Reading a nanobody interface on a type 11 methyltransferase

The target is a type 11 methyltransferase from Gammaproteobacteria, and the chain used here may be a single domain of it. Enzymes of this family typically move a methyl group from S-adenosylmethionine onto another molecule.

Target sequence: MHDPDREFTGKYEEAGRIGGMLLDRFYSAVHRLLAPHLRERSALLEVGCGAGYSSQRLLRWLPESASFLGSDVGETLLEKAAARNPGAKFARQSVYELALPDKSVDVVVMLEVLEHLEFPERALVELQRVSREAVILSTPREPLWRFLNFCRGKYVRDLGNTPGHIQHWSSRGLCRQVQAHFEVCDVARPIPWTVLSLKPRQ

The binder is a nanobody, numbered sequentially along the chain shown.

Starting nanobody sequence: QVQLVETGGGLVQPGGSLKLSCAASGSISSALFVGWYRQAPGKQRELVATMDSEGSTDSEDSVKGRFTISRDNAKNTVYLQMNSLKPEDTAVYYCNALIAGNRLEDYWGQGTQVTVSS

The predicted pose of the binder on its target:
């Protein structure tokens, strides 16, 4: 069961009012962790922007003088992202090898991407390499995420596992996963997600 | 630091053509995007056309088939060929480049006025 729209936000908006409330709490947490890093002329990279739903929220928060680049591997998704966010820039890039110089970006935002990656450590190295100030990163909070899916009857054959999720972390486990590359500066836990504010190590 | 300077604006009759030029003070061959935006009085600045580093172009629906973005990397210049101009194309046109040098940054020109005659 492949969903061609990998955009996290779009899925939950389709799930009705309850999904919308969860998304609002999620983005409030992202905003709280991100806002201290949004200054005049900030450079922000979004990795795994999908069809641009999350990008739309990020762009509303950015100062006018800031620069934004959204990136994903899906060309069709990037076309949708550009259409949804007229005037914003979206480029095809792999998280495993970002076509950007070292420390060329002030803040990286990567929401609901790491759990889909075959090589999450390689991605973390690239995020560390390109980011100067901060990385805001989110994943589903396991086992709570799988338990909630199972209780709602979703993905029963997979014990609540969302198809395409090949990595699973508790909040504490996610912190351990990233600590070789980042200092964990803050943790938010909007149900059923973990959102981290990270500072790249030298 | 890159400076962008637009030229080629002016007054033109409906149905006419103009070619805008944007001279860059530094290399634009490494730009992730080059583009043209416009702003009419009382309106927000809107995208007109962009070109990525691979030469792929995109343009706003209202100008498709009429406007063509191009660039000459040897001259560090970006162009906008505007054909079949309409009164609603009247605006200040701005050149833009997104460049990932020592930091990812948008550069903007000062703008050039295009007026399609009444």
């Amino acid at each position: 069961m492949h969903d061609p729209d990998r955009e996290f936000t779009g899925k939950y908006e389709e799930a009705g009012r309850i999904g919308g409330m969860l998304l609002d709490r999620f983005y409030s947490a992202v905003h709280r962790l991100l806002a201290p890093h949004l200054r005049e002329r900030s450079a922000l990279l979004e990795v795994g922007c999908g069809a641009g739903y999350s990008s739309q929220r990020l762009l509303r928060w950015l100062p006018e003088s800031a620069s934004f680049l959204g990136s994903d591997v899906g060309e069709t998704l990037l076309e949708k992202a550009a259409a949804r966010n007229p005037g914003a820039k979206f480029a095809r890039q792999s998280v495993y090898e970002l076509a950007l110089p070292d420390k060329s970006v002030d803040v990286v935002v990567m929401l609901e991407v790491l759990e889909h990656l075959e090589f999450p450590e390689r991605a973390l190295v690239e995020l560390q390499r390109v980011s100067r100030e901060a990385v805001i990163l989110s994943t589903p909070r396991e086992p709570l995420w799988r338990f909630l899916n199972f209780c709602r009857g979703k993905y029963v054959r997979d014990l609540g596992n969302t198809p395409g999720h090949i990595q699973h972390w508790s909040s504490r486990g996610l912190c351990r996963q990233v600590q070789a590359h980042f200092e964990v500066c803050d943790v938010a836990r909007p149900i059923p997600w973990t959102v981290l504010s990270l500072k790249p190590r030298q | 630091q890159v400076q962008l300077v637009e030229t080629g604006g002016g007054l033109v009759q409906p149905g006419g053509s103009l070619k805008l030029s944007c001279a860059a003070s530094g290399s634009i061959s490494s730009a992730l995007f080059v583009g043209w935006y416009r702003q009419a009085p009382g309106k927000q600045r809107e995208l007109v056309a962009t070109m990525d580093s691979e030469g792929s172009t995109d343009s706003e629906d209202s100008v498709k088939g009429r406007f063509t973005i191009s660039r000459d990397n040897a001259k560090n210049t970006v162009y906008l060929q505007m054909n079949s101009l309409k009164p609603e194309d009247t605006a200040v046109y701005y050149c833009n480049a997104l460049i990932a040098g020592n930091r990812l940054e948008d550069y903007w020109g000062q703008g050039t006025q295009v007026t399609v005659s009444s």

Everything here, structures and outcomes alike, is computed; nothing has been measured in an assay.

The modelled site combines exposed strands, including target Ser67, Lys89, Phe90 and Ala91, with nearby loops that carry Arg41, Gly87, Ser104, Asp106 and Arg132. It is rich in positive charge. In the starting design, binder Phe33 in CDR1 lies against target Lys89, Phe90 and Ala91, while framework residues Tyr37 and Leu47 rest on target Gly87. CDR3 does most of the rest: Asn96 hydrogen-bonds to target Lys89, and Asp106 forms a salt bridge with that lysine and hydrogen bonds to target Ser67. This is the first working design, and each candidate below is judged against the working design of its moment.

1. Could p.Leu98Tyr, in CDR3, weaken the interaction with the target? Yes, it likely weakens it, and by a large margin, so the working design stays. Leu98 rests against target Lys89; with tyrosine, the model finds no dependable placement for the binder. Tyrosine is bulkier and brings a polar hydroxyl, and either could be the problem.

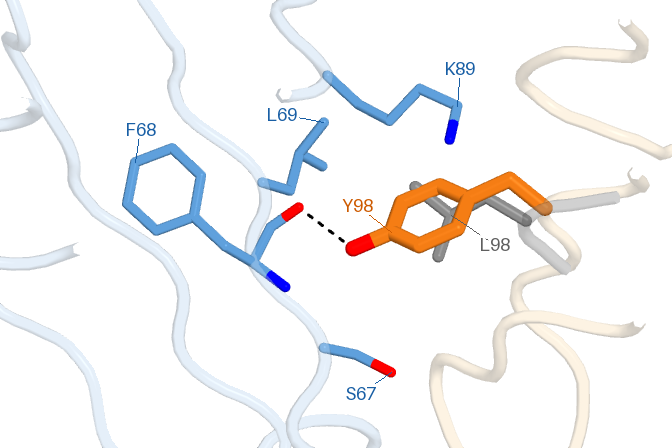
Close-up of p.Leu98Tyr, with the old side chain in gray, the new one in orange and target Ser67, Phe68, Leu69 and Lys89 in blue. Here and below, any dashes link polar atoms that lie close in one sampled model; the text follows the consensus of the predictions, so the two can differ.

2. Is this binder improved by p.Phe33Met in CDR1, p.Ser56Asn in CDR2 and p.Asn102Arg in CDR3, made together? It appears not; predicted binding worsens greatly, and the working design is kept. Phe33 covers target Lys89, Phe90 and Ala91, Ser56 has no steady contact, and the backbone of Asn102 hydrogen-bonds to target Arg132. None of this survives in a trustworthy pose. Arginine may add unwelcome positive charge near Arg132, but the three edits cannot be separated.

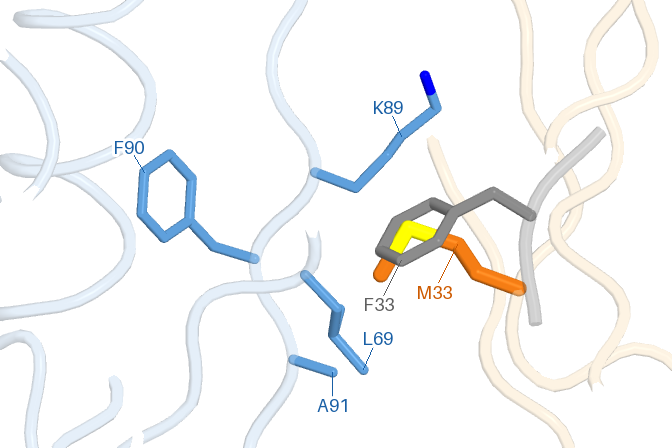
Close-up of p.Phe33Met with target Leu69, Lys89, Phe90 and Ala91.

3. True or false: the candidate with p.Leu98Phe and p.Asn102Arg, both in CDR3, would outperform the working design in binding the target. False; it is predicted to underperform badly and is set aside. Leu98's contact with target Lys89 and Asn102's backbone bond to target Arg132 both lose their reliable footing. Arginine again arrives near a target arginine, a plausible source of repulsion, though the blame cannot be assigned to either edit.

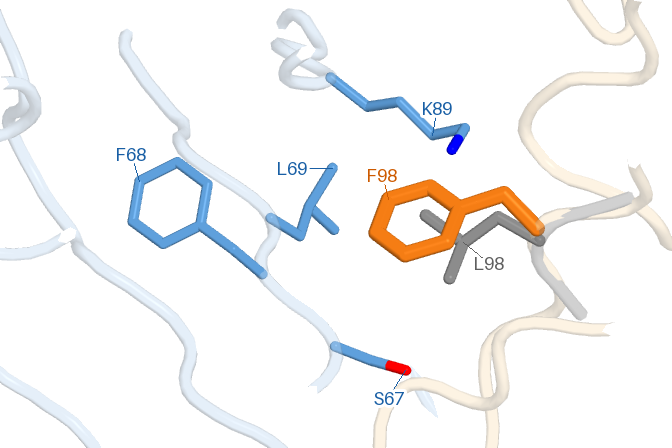
Close-up of p.Leu98Phe, laid onto the earlier design's pose, with target Ser67, Phe68, Leu69 and Lys89.

4. Could you possibly give me your verdict on p.Phe33Ile, p.Leu98Val and p.Asp106Asn together: a help, a hindrance, or neither for binding the target? A hindrance, and a large one by prediction; the working design does not change. Phe33 and Leu98 both lie against target Lys89, and Asp106 pairs with it while also holding target Ser67. Asparagine has no negative charge to offer that lysine, which may contribute, but two nonpolar side chains shrink at the same time.

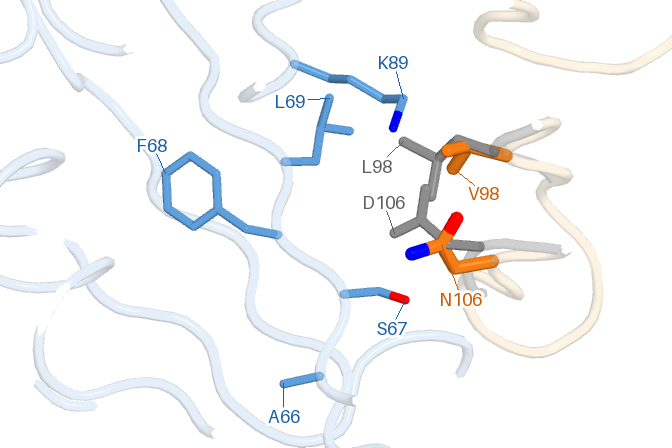
Close-up of p.Asp106Asn and p.Leu98Val, laid onto the earlier design's pose, with target Ala66, Ser67, Phe68, Leu69 and Lys89.

5. Suppose someone swapped in p.Arg103Met, in CDR3. Would that be an upgrade for binding? Yes, a predicted upgrade, and this candidate becomes the working design. Arg103 hydrogen-bonds to the backbone of target Arg41 and forms a salt bridge with target Asp106, but it also sits close to the like charge of target Arg132. Met103 gives up those polar links and lies against target Ser104, Val105 and Arg132 instead. Relief from the charge clash probably helps, and as a lone edit it earns the credit.

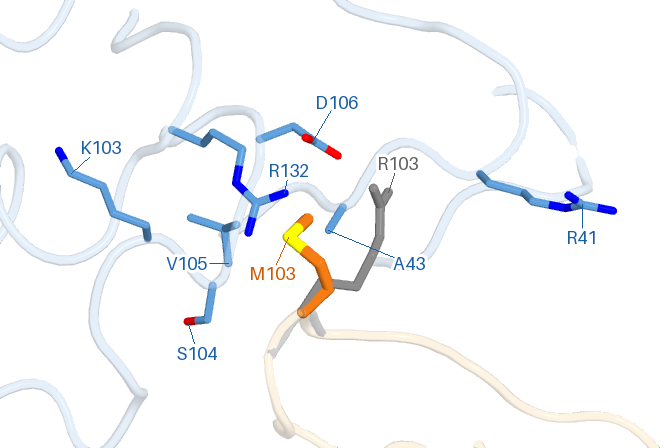
Close-up of p.Arg103Met with target Arg41, Ala43, Lys103, Ser104, Val105, Asp106 and Arg132.

6. Could p.Glu54Ser, in CDR2, weaken the interaction with the target? Unlikely; it should stay similar, and the working design is retained. Neither the glutamate nor the serine has a steady contact with the target, so losing a charge here probably matters little.

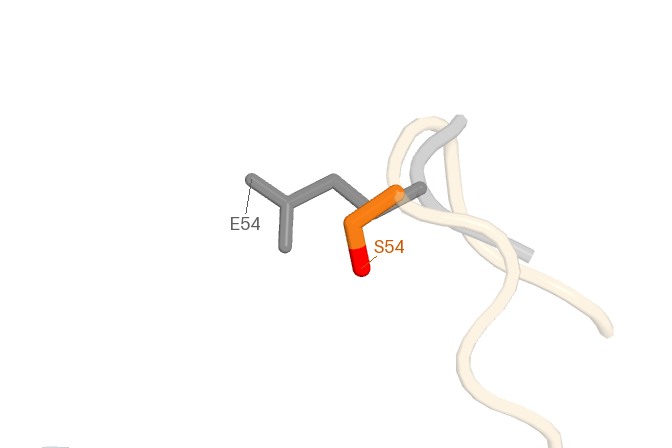
Close-up of p.Glu54Ser, where no target residue is close enough to be drawn.

7. Is this binder improved by p.Leu98Phe, p.Asn102Ser and p.Glu105Arg, all in CDR3? It appears so; predicted binding is better, and the trio is carried forward. Phe98 keeps the contact with target Lys89 and adds target Leu69, which Leu104 now reaches too. Position 102 makes only slight contact before and after. Glu105 merely grazes target Ser67 in the preceding design, whereas Arg105 lies along target Arg41 and hydrogen-bonds to its backbone, despite the like charges. The larger nonpolar surface of phenylalanine is a likely contributor, but the edits are not tested apart.

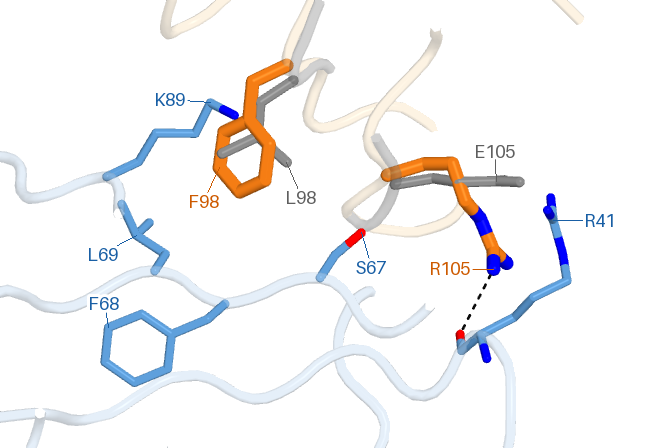
Close-up of p.Leu98Phe and p.Glu105Arg with target Arg41, Ser67, Phe68, Leu69 and Lys89.

8. True or false: the candidate with p.Asn96Ser and p.Ser102Gly, both in CDR3, would outperform the working design in binding the target. False; it is predicted to fall far behind, and the working design holds. Asn96 hydrogen-bonds to target Lys89, while Ser102 only brushes target Lys103 and Ser104. The shorter serine at 96 may not reach the lysine, though the pair leaves that unproven.

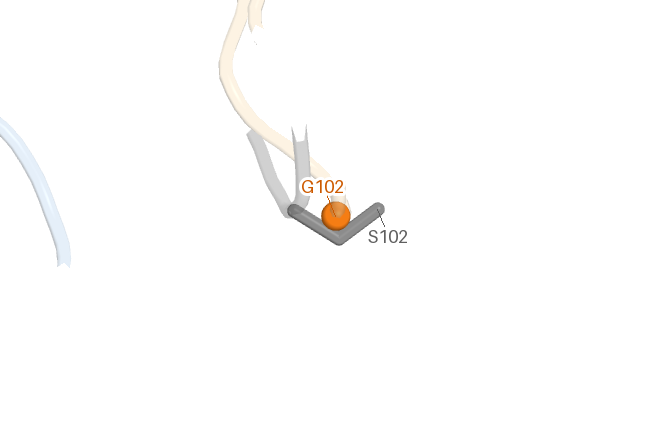
Close-up of p.Ser102Gly, where no target residue is close enough to be drawn.

9. Could you possibly give me your verdict on p.Phe98Tyr, in CDR3: a help, a hindrance, or neither for binding the target? A hindrance, with a large predicted loss, so Phe98 remains. Phenylalanine lies against target Leu69 and Lys89, and the tyrosine version has no dependable pose. The two side chains differ only by a hydroxyl, so a polar group is probably unwelcome here.

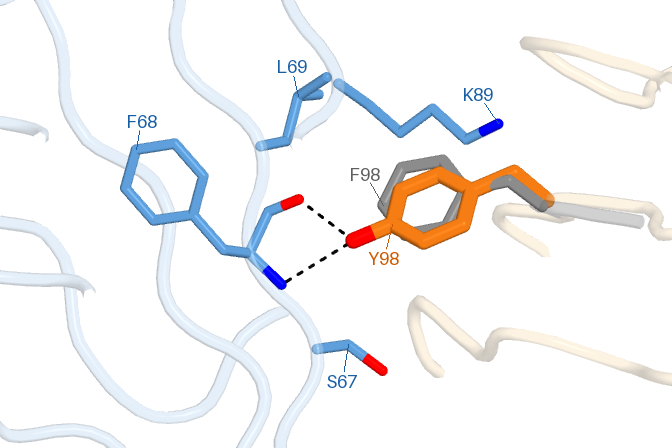
Close-up of p.Phe98Tyr with target Ser67, Phe68, Leu69 and Lys89.

10. Suppose someone swapped in p.Phe33Met, in CDR1, and p.Asp106Trp, in CDR3. Would that be an upgrade for binding? No, a steep predicted downgrade, and the working design is unchanged. Phe33 covers target Lys89, Phe90 and Ala91; Asp106 pairs with Lys89 and hydrogen-bonds to target Ser67. Tryptophan is large and cannot supply the lost negative charge, a likely handicap, although methionine may share the blame.

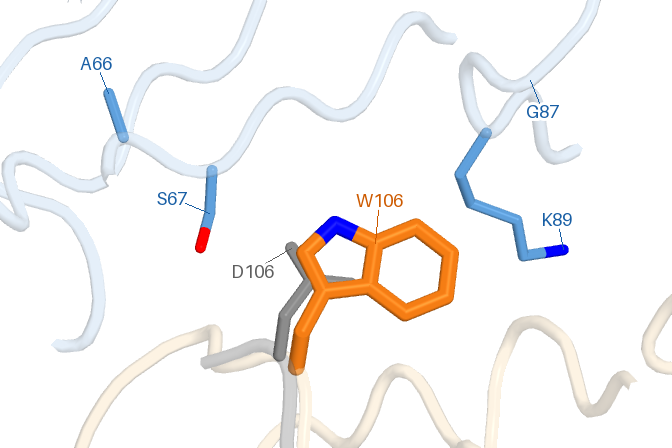
Close-up of p.Asp106Trp with target Ala66, Ser67, Gly87 and Lys89.

11. Could p.Gly101Glu, p.Arg105Asn and p.Asp106Pro, side by side or nearly so in CDR3, weaken the interaction with the target? Yes, they likely weaken it severely, and none is adopted. Gly101 only skims target Pro101 and Ser104, but Arg105 holds the backbone of target Arg41, and Asp106 holds target Ser67 and Lys89. Proline has no carboxylate for that lysine, which may be part of the trouble; the trial cannot say how much.

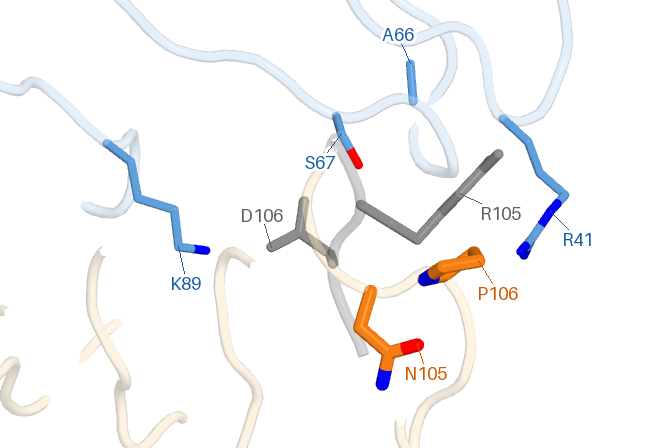
Close-up of p.Asp106Pro and p.Arg105Asn, laid onto the earlier design's pose, with target Arg41, Ala66, Ser67 and Lys89.

12. Is this binder improved by p.Phe33Glu, in CDR1, and p.Asp106Glu, in CDR3? It appears not; predicted binding worsens greatly, and the working design stands. Glu106 keeps the negative charge that Asp106 offers target Lys89, but on a longer side chain. Glu33 replaces an aromatic ring that lies on target Lys89, Phe90 and Ala91 with a charged group, which probably suits the nonpolar part of that patch poorly. Which edit costs more is unknown.

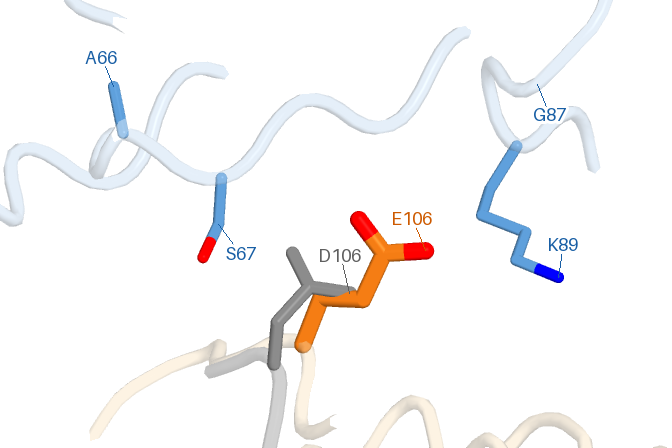
Close-up of p.Asp106Glu with target Ala66, Ser67, Gly87 and Lys89.

13. True or false: the candidate with p.Phe33Trp, in CDR1, and p.Ser102Gln, in CDR3, would outperform the working design in binding the target. False; it is predicted to do much worse and goes no further. Tryptophan keeps the aromatic character of Phe33 beside target Lys89, Phe90 and Ala91, yet no reliable pose emerges. Its extra bulk may not fit, but glutamine also replaces a small serine near target Lys103 and Ser104, so the cause stays open.

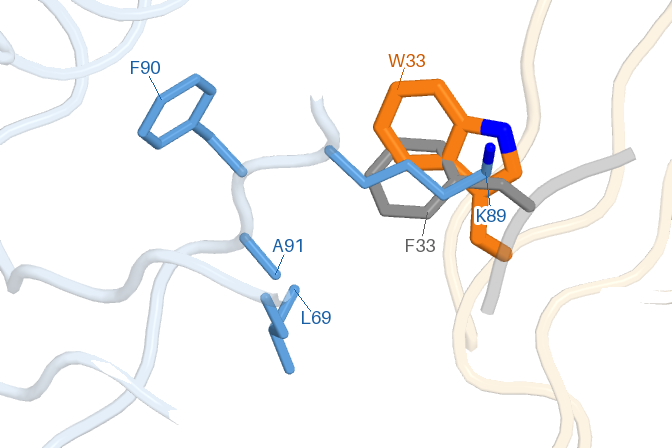
Close-up of p.Phe33Trp with target Leu69, Lys89, Phe90 and Ala91.

14. Could you possibly give me your verdict on p.Asn96Trp, p.Arg105Asp and p.Asp106Val, all in CDR3: a help, a hindrance, or neither for binding the target? A hindrance, and a large one by prediction; the working design remains. Asn96 and Asp106 both engage target Lys89, and Arg105 holds the backbone of target Arg41. Valine cannot replace the acid's charge, a probable weakness, but the three edits fail as a group.

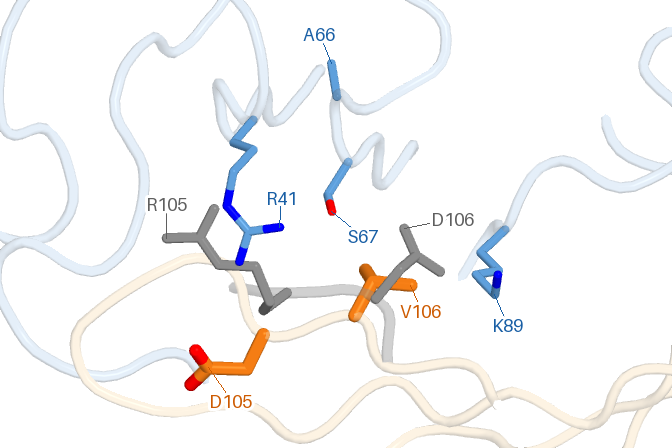
Close-up of p.Asp106Val and p.Arg105Asp, laid onto the earlier design's pose, with target Arg41, Ala66, Ser67 and Lys89.

15. Suppose someone swapped in p.Gly101Thr, in CDR3. Would that be an upgrade for binding? No, more of a wash by prediction, and glycine is kept. Gly101 lightly touches target Pro101 and Ser104; Thr101 lightly touches Pro101 alone. With so little contact either way, a small side chain probably has little to change.

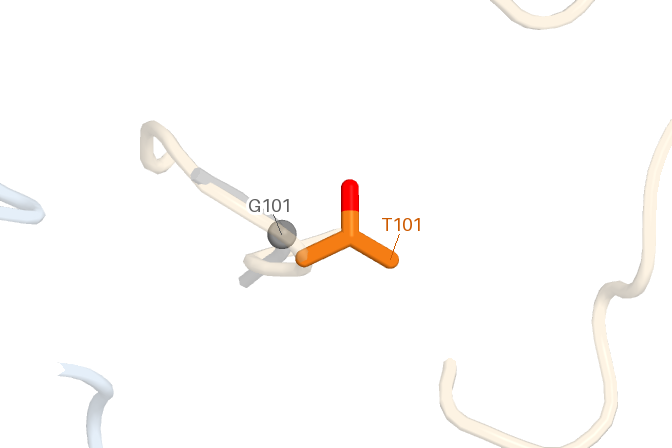
Close-up of p.Gly101Thr, where no target residue is close enough to be drawn.

16. Could p.Arg105Ile, in CDR3, weaken the interaction with the target? Yes, it likely weakens it a great deal, so Arg105 stays. Arginine lies along target Arg41 and hydrogen-bonds to its backbone, while isoleucine only grazes target Ser67. Neighboring Asp106 also loses a hydrogen bond to Ser67. Isoleucine's side chain cannot hydrogen-bond, which probably explains much of the loss, and here no other edit clouds the reading.

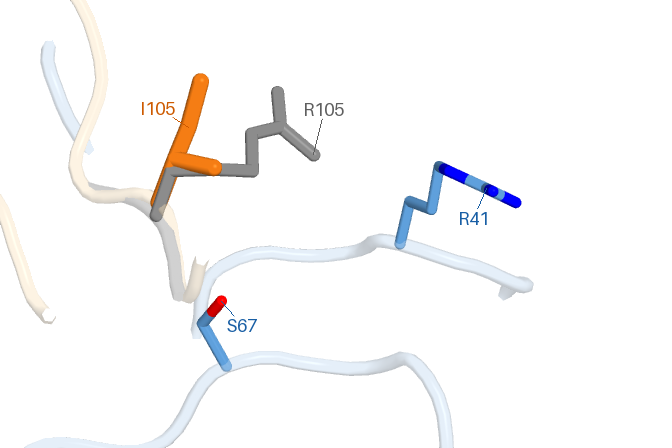
Close-up of p.Arg105Ile with target Arg41 and Ser67.

17. Is this binder improved by p.Ala100Leu and p.Leu104Met, both in CDR3? It appears so; predicted binding is better, and the pair joins the working design. Ala100 scarcely meets target Leu100 and Pro101, while Leu100 of the binder settles against target Leu100. Met104 keeps the backbone pairing with target Ser104 and widens its contact from target Leu69 and Val105 to include Ala43, Leu44, Ser67 and Phe68. Binder Leu32 and Phe98 also gain nonpolar contacts. Larger nonpolar side chains likely suit this greasy strand surface, though the two edits share the credit.

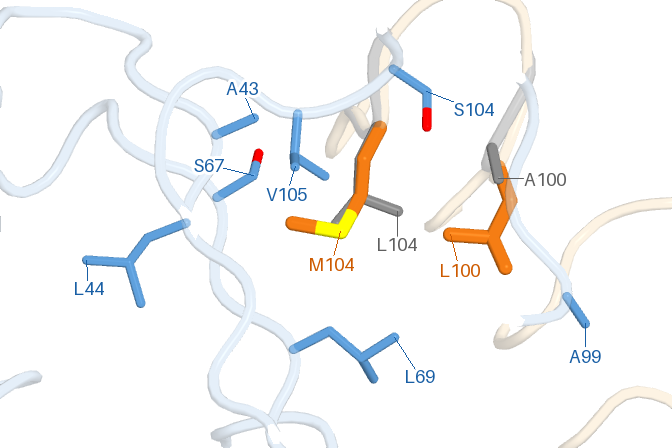
Close-up of p.Leu104Met and p.Ala100Leu with target Ala43, Leu44, Ser67, Leu69, Ala99, Ser104 and Val105.

The last working design is the best overall, predicted to be far better than the starting nanobody. It carries p.Leu98Phe, p.Ala100Leu, p.Asn102Ser, p.Arg103Met, p.Leu104Met and p.Glu105Arg.

Final nanobody sequence: QVQLVETGGGLVQPGGSLKLSCAASGSISSALFVGWYRQAPGKQRELVATMDSEGSTDSEDSVKGRFTISRDNAKNTVYLQMNSLKPEDTAVYYCNAFILGSMMRDYWGQGTQVTVSS

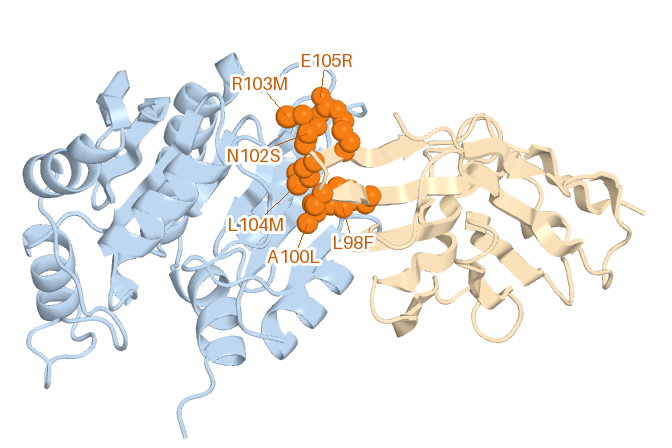
The whole final complex, with the target in pale blue, the binder in pale orange and the side chains that differ from the start as orange spheres.

What does this target want from a binder? The predictions favor a nonpolar center framed by a few well-placed polar contacts. At 98, phenylalanine serves well against target Phe68, Leu69 and Lys89, and tyrosine is best avoided, having failed alone in two backgrounds. At 103, uncharged methionine is preferred to arginine near target Arg132. Methionine at 104 and leucine at 100 look favorable together, but their separate worth is unknown.

At 105, arginine is worth keeping for the backbone of target Arg41, since isoleucine alone is costly. Asp106 appears to matter for target Ser67 and Lys89: every candidate that changes it fares far worse, even with glutamate, but always alongside other edits. The same caution applies to Phe33, where methionine, isoleucine, glutamate and tryptophan all appear in failing combinations, and to Asn96, which hydrogen-bonds to target Lys89. Until single edits say otherwise, the safer course is to leave these three alone. Positions 54 and 101 tolerate the small changes tried alone, so they offer freedom but little predicted gain.